A proline sits in a surface loop of the bacterial protein TolB, offering its rigid, nonpolar ring to any helix that can lie against it. Nearby strands and loops complete the site for our 92-residue minibinder. Every structure and binding verdict here is computed, not measured.

The TolB target: MIDTSPRWNPKTGKQLAFISDRTGSPQVYIMDDDGTNVQRVLNEGGQADSPAWSPDGQFIAYTWRPAGASSSDVYIMDIATKQILQLTRGNGSNEAPAWAPDSRHITFQSNRTGRWEVWIMNIDGSSEIQVSKGGGRSPSWSK

The starting binder: QRLRSAYSEEDREAIEEAFEAFEEAALEVIENPDASDEAFAEFFDSNVELFMVLFDVLENNENFDEEFFLEKLDALIEYSDEGFRAWRRRRQ

Modelled complex:
């Protein structure tokens, strides 16, 4: 029952994603709107948070930090296949994904430059472009 | 000085024009519980169009006005979330 504000699948309105620490650390879960079919997104240790549905409802993005690691990376899961793709691979900590309206770009926060900045990348993790250069986070992307 | 399309008045105007269209479409669906299918189509289309304008400026300019850009991006995200919530309510 330990949950943050749930995130609803914007396409269907029939699924929600939430964070729970029921297994000893924060993890991302998905369930149907009637509370059934609860599934843990990642069956690995560590901490997962910051779930975000793609606007087309096909993917969920999230942040994961492996157990014992000092940094996090951004991942997505394909809802239909349950296949997981790692989108960022080091270069500081990469967190708090958010989807562009086209369901083909993801913004995220990274401290790879020595301070937190906003970045954007393609859905396959390619073409990372720094958006902010003044340091800090957009007010809409609080952690 | 112009090889990478330095941030220009044209780029700012393009962002402002796309943003005005998106904001108008978004407010229509957010504030009108009886918004039509056409209003939502306009919201979805303008949502993507504004993102594409912002992304084009980002790809082609290293000297854009960061504060202005981030303000519009934040508003895009906030209006998008509110508009999709309105879409869900309509479907209920």

The proline is TolB's Pro101, and the binder surrounds it with Asn47, Val48 and Phe51 from its second helix and Leu76 from its third. Each design mutates the running best, initially this starting binder.

The prediction for Phe55Leu/Glu59Ala/Ile77Leu is reduced affinity. In the starting binder, Phe55 lies against TolB's His105, Ile120 and Ile129, Glu59 grazes that same Ile129, and Ile77 meets target Trp141. Leucine may cover the first patch less well than an aromatic ring, but the mutant cannot be placed reliably, so its contacts are unknown.

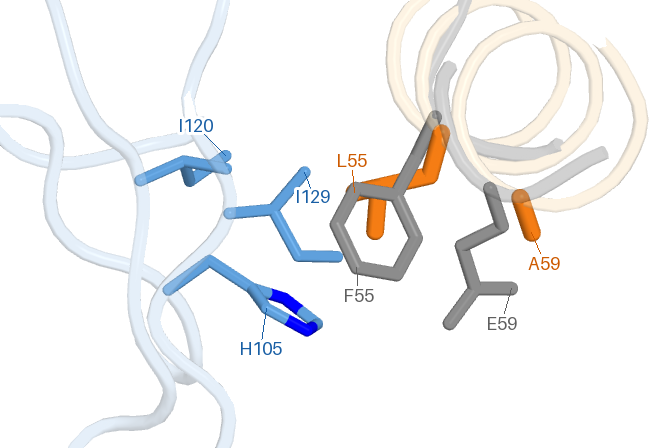
Phe55Leu/Glu59Ala overlaid on the earlier pose near TolB's His105, Ile120 and Ile129, with old side chains gray, new ones orange and target residues blue. These views use one predicted model apiece and draw its polar contacts as dashes; a bond that most other predictions lack is treated as absent in the text.

Owing to Phe51Trp/Phe64Tyr/Leu76Val, the complex is expected to weaken. Binder Phe51 nestles among TolB's Ala100, Pro101, Asp102, His105 and Ile120, while loop residue Phe64 only skims the target. No dependable arrangement emerges for the mutant. Tryptophan could crowd the site, or the shorter valine could lose touch with the proline.

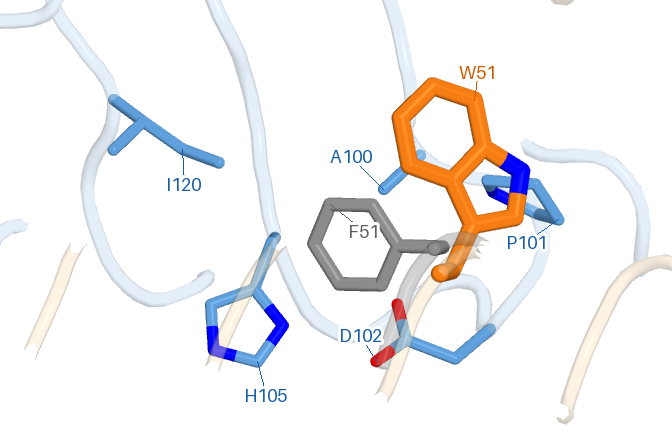
Phe51Trp overlaid on the earlier pose, among TolB's Pro101, His105 and Ile120.

When Phe64Met/Arg88Lys enters the running best, predicted binding weakens. Besides removing the loop's aromatic ring, this design replaces the third-helix arginine that rests on TolB's Trp8. Lysine lacks the flat guanidinium group that suits a tryptophan face, a possible cost, though the mutant's position is uncertain.

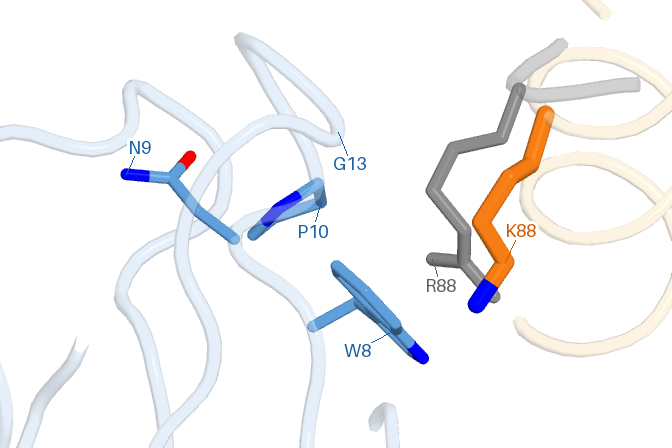
Arg88Lys beside TolB's Trp8 and Pro10.

Modeling places Glu66Phe/Arg88Lys below the running best. On the third helix, Glu66 sits near the like charge of TolB's Glu117, but also hydrogen-bonds to the target backbone at Lys133 and Gly134. A phenylalanine side chain cannot form such bonds. With no trustworthy pose and Arg88Lys present again, neither mutation can take the blame alone.

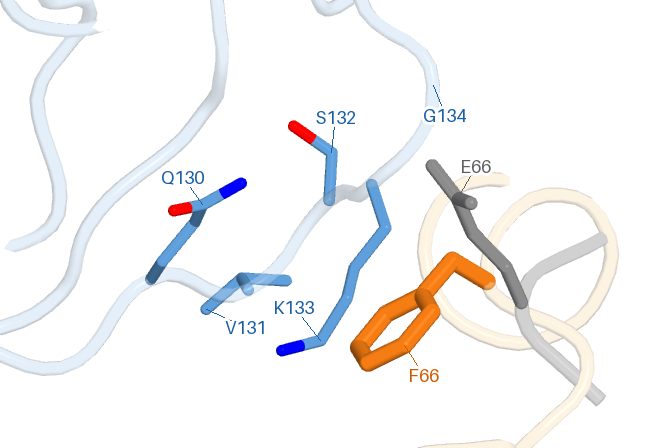
Glu66Phe beside TolB's Ser132, Lys133 and Gly134.

Val48Lys/Leu70Asn is a predicted loss for binding. The original valine touches TolB's Pro101, and the leucine leans on target Ser132. Charged or polar replacements are harder to pull out of water, which may be why this design finds no convincing fit.

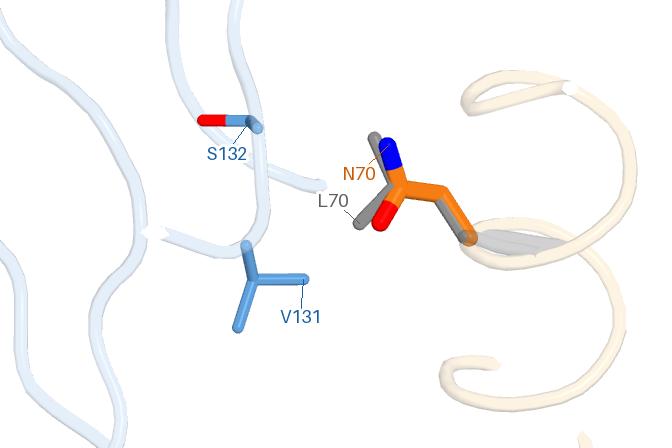
Leu70Asn overlaid on the earlier pose, near TolB's Val131 and Ser132.

The model says Glu59Tyr weakens the interface. This second-helix glutamate only brushes TolB's Ile129, and the tyrosine version has no well-defined placement. The mutation stands alone, so the loss belongs to it, but the contacts do not explain why.

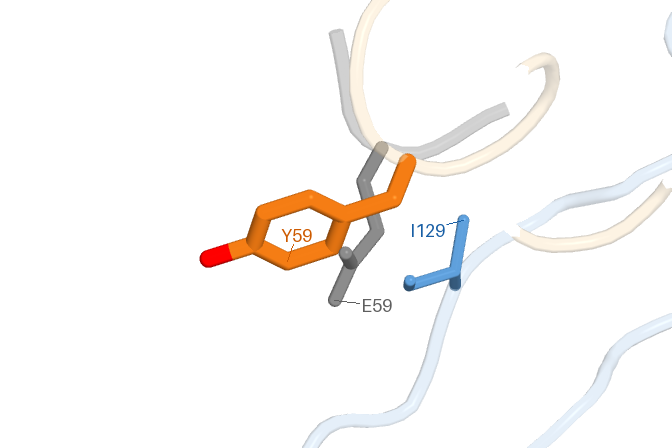
Glu59Tyr next to TolB's Ile129.

For Asn47Ile/Glu62Ser/Glu78Met, the computed verdict is lower affinity. Binder Asn47 meets TolB's Pro101, loop residue Glu62 just reaches target Lys133, and Glu78 has no regular partner. A branched isoleucine might fit awkwardly against the proline, although there is no reliable structure to check.

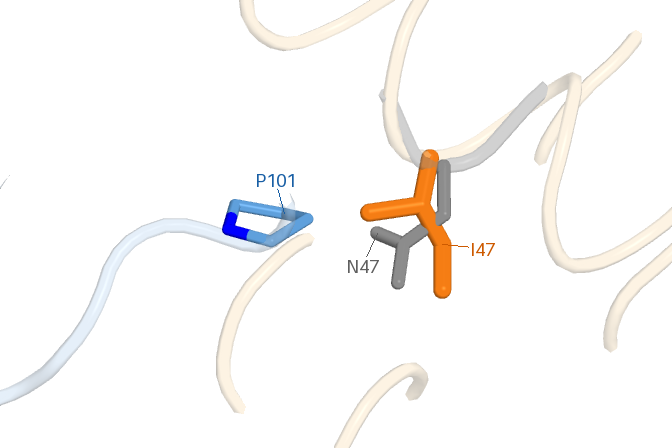
Asn47Ile overlaid on the earlier pose, beside TolB's Pro101.

With Phe51Leu/Arg88Gln, the modeled complex weakens. Both side chains shrink, one beside TolB's Pro101 and His105, the other at its Trp8. Lost packing at either spot is plausible, but how the mutant would sit is unresolved.

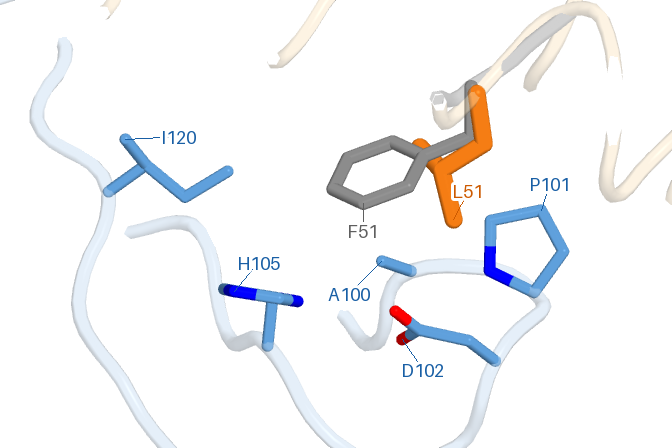
Phe51Leu overlaid on the earlier pose, among TolB's Pro101, His105 and Ile120.

Introducing Phe64Tyr leaves predicted binding essentially unchanged. Where phenylalanine skims TolB's Val131 and Lys133, tyrosine makes a hydrogen bond to the Val131 backbone. That bond may merely replace one with water. The mutation is not kept, but its neutrality points to Phe51Trp or Leu76Val as the likelier trouble in the earlier triple.

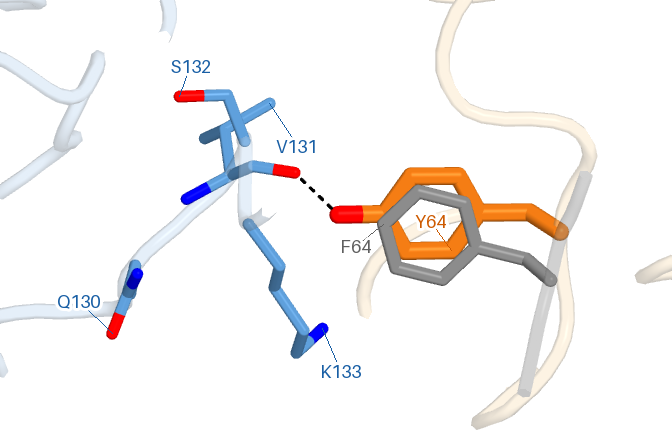
Phe64Tyr beside TolB's Val131 and Lys133.

The calculation puts Asn47Ala above the running best. Alanine sits against TolB's Pro101 just as asparagine does. A small, helix-friendly methyl group probably suits the ring better than a polar amide, without the bulk of the isoleucine tried earlier. Elsewhere, binder Glu66 is no longer close to target Glu117. This design becomes the running best.

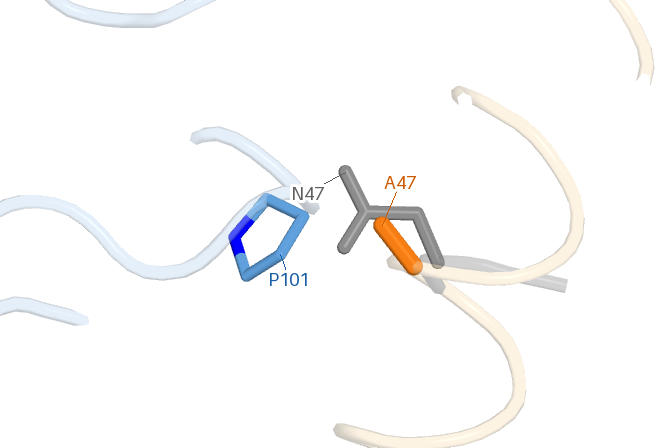
Asn47Ala next to TolB's Pro101.

Val48Lys/Leu58Phe/Glu78Tyr is a large loss for predicted binding. In the running best, Val48 contacts TolB's Pro101 and Asp102, Leu58 lies on target Ile129 and Val131, and Glu78 is free. Lysine might seem a match for that aspartate, yet neither design containing it docks convincingly. Burying its charge could be costly, as could squeezing in a ring at position 58.

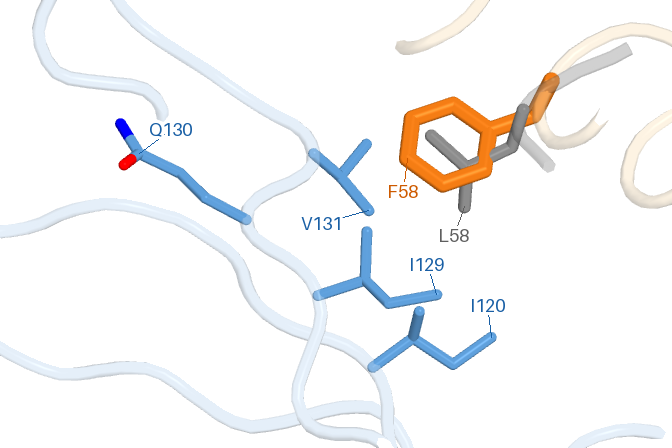
Leu58Phe near TolB's Ile129 and Val131.

The forecast for Ile77Arg/Glu78Thr is greatly enhanced affinity. By now, third-helix Ile77 only grazes TolB's Thr107, whereas arginine settles against target Trp141. A positive charge on an aromatic face suggests a cation–π interaction. Thr78, like the glutamate before it, has no consistent contact, but its contribution cannot be separated out. Both mutations carry forward, although binder Glu66 again approaches target Glu117.

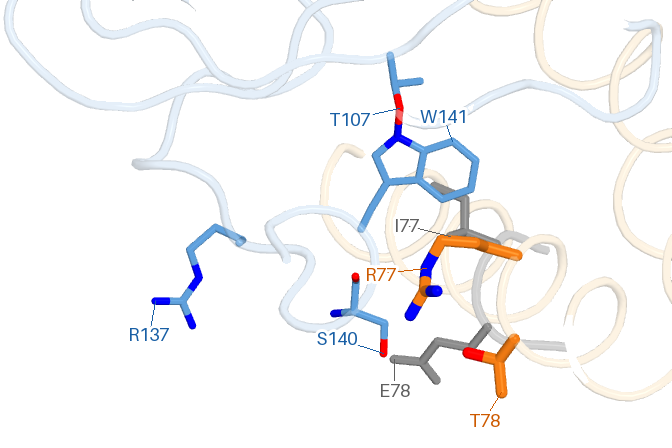
Ile77Arg/Glu78Thr with TolB's Thr107 and Trp141.

As a result of Leu50Ala/Phe64Trp/Phe84Tyr, the complex is predicted to strengthen. Trp64 turns a glancing touch into packing against TolB's Ile129 and Val131, plus a hydrogen bond to the latter's backbone. That added nonpolar coverage may be what tyrosine lacks here, though no design isolates it. Binder position 50 stays off the interface, and Tyr84 keeps target Pro10 but drops Pro55.

Neighbors adjust too: binder Leu70 gains TolB's Val118, while binder Leu58 and Phe69 let go of target Ile129 and Val131, respectively. All three mutations are kept.

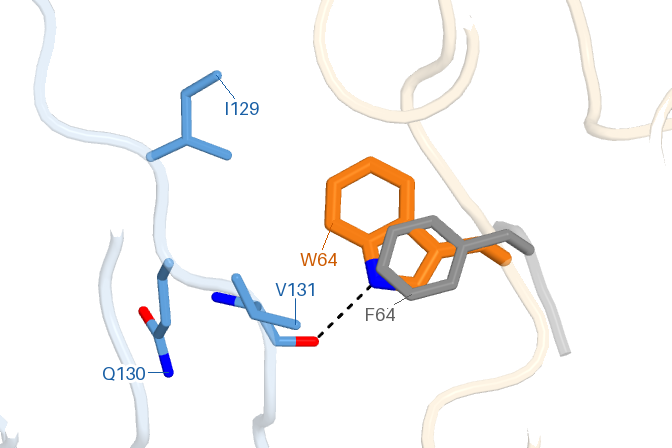
Phe64Trp beside TolB's Ile129 and Val131.

When Met52Asn/Trp87Asn is added, modeled binding improves. Position 52 loses a faint contact with TolB's Asp102, and position 87 goes from brushing target Pro10 and Lys11 to brushing only Pro10. Those changes explain little. However, binder Arg91 gains a hydrogen bond to the Lys11 backbone, perhaps because removing the tryptophan makes room. Both asparagines join the running best.

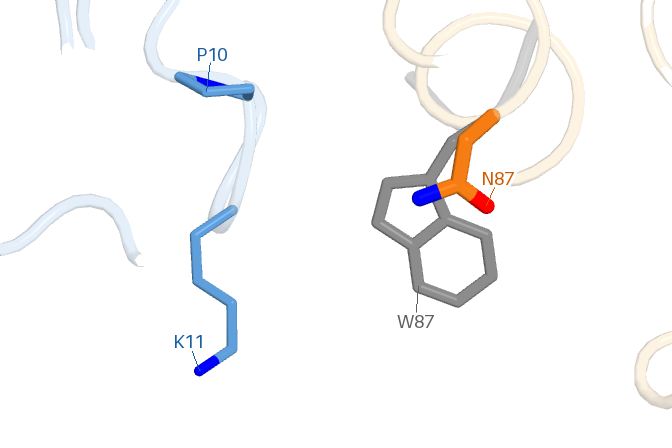
Trp87Asn near TolB's Pro10 and Lys11.

Computation ranks Glu49Asn/Asp74Phe level with the running best. Neither residue at position 49 engages the target steadily. On the third helix, Phe74 reaches TolB's Ser140 where aspartate has no partner, but a small polar serine probably offers the ring little. The pair is set aside.

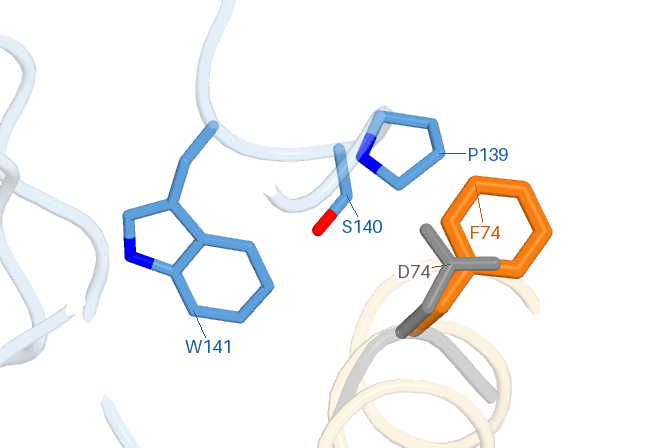
Asp74Phe beside TolB's Pro139, Ser140 and Trp141.

Thr78Glu/Arg91Leu is predicted to be binding-neutral. Leucine trades the arginine's hydrogen bond to TolB's Lys11 for packing against target Thr12, apparently an even exchange. The restored Glu78 still has no lasting contact, and its tolerated return hints that Arg77 drives the earlier large gain. The running best stands.

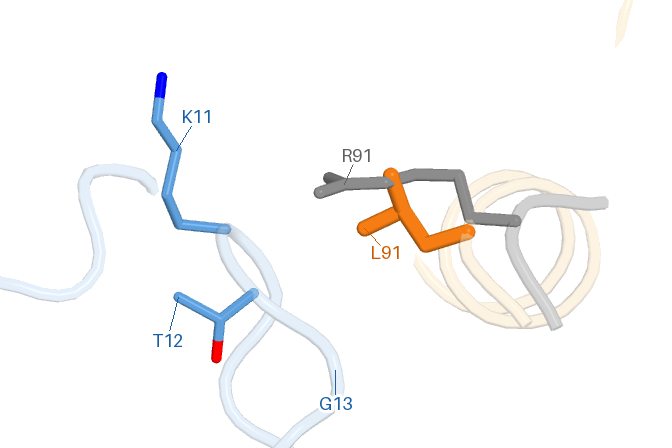
Arg91Leu near TolB's Lys11 and Thr12.

According to the model, Asp74Phe alone leaves the interface about as strong as before. The new ring makes only marginal contact with TolB's Trp141. Binder Arg77 picks up target Ala98, while binder Glu66 gains a like-charge encounter with target Glu117, effects that may offset each other. The mutation is not adopted.

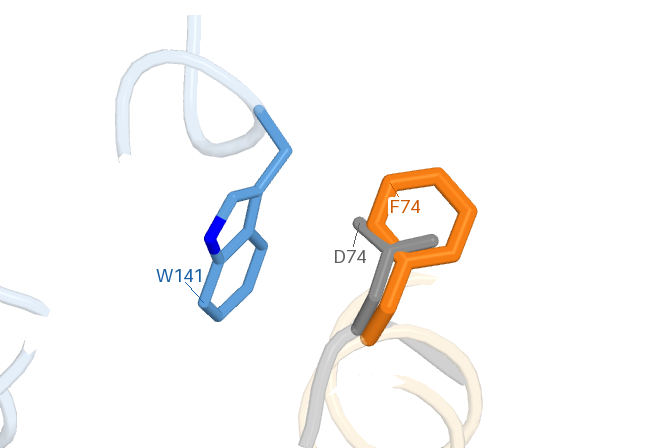
Asp74Phe next to TolB's Trp141.

The best design overall carries Asn47Ala/Leu50Ala/Met52Asn/Phe64Trp/Ile77Arg/Glu78Thr/Phe84Tyr/Trp87Asn. Its interface is modeled with confidence, and its predicted binding is far better than the starting binder's.

Its sequence: QRLRSAYSEEDREAIEEAFEAFEEAALEVIENPDASDEAFAEFFDSAVEAFNVLFDVLENNENWDEEFFLEKLDALRTYSDEGYRANRRRRQ

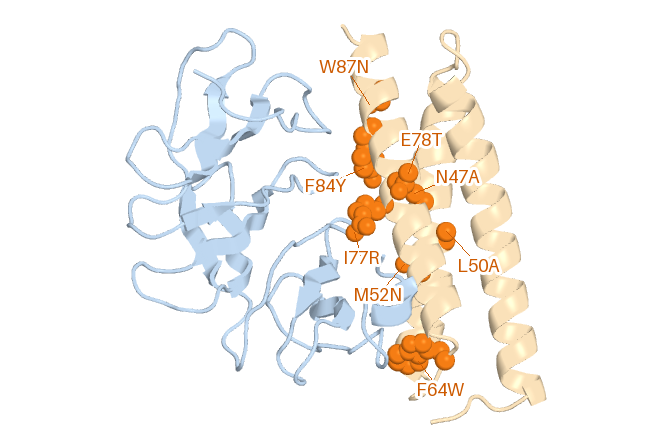
The final complex, with TolB pale blue, the binder pale orange and side chains that differ from the start as orange spheres.

The predictions favor a closely fitted nonpolar face around TolB's Pro101, His105 and Ile120. The binder supplies it with a small Ala47, aliphatic Val48 and Leu76, and the rings of Phe51 and Phe55. Along the target loop from Ile129 to Gly134, they favor packing from binder Leu58, Trp64, Leu70 and Leu73, together with hydrogen bonds from Trp64 and Glu66 to the target backbone.

At the other end, binder Tyr84 covers TolB's Pro10 and, in the final model, Pro55 again, while Arg88 rests on target Trp8. Arginine at binder position 77 also looks worth keeping, although its contact with TolB's Trp141 is not a steady feature of the final model.

The predictions argue against tyrosine at binder position 59. Less directly, since these mutations come in groups, they caution against resizing Phe51, Phe55 or Leu58, making Val48 or Leu70 polar, and replacing Glu66 or Arg88. An extra contact at the rim, such as Phe74 provides, is not enough by itself to improve expected binding.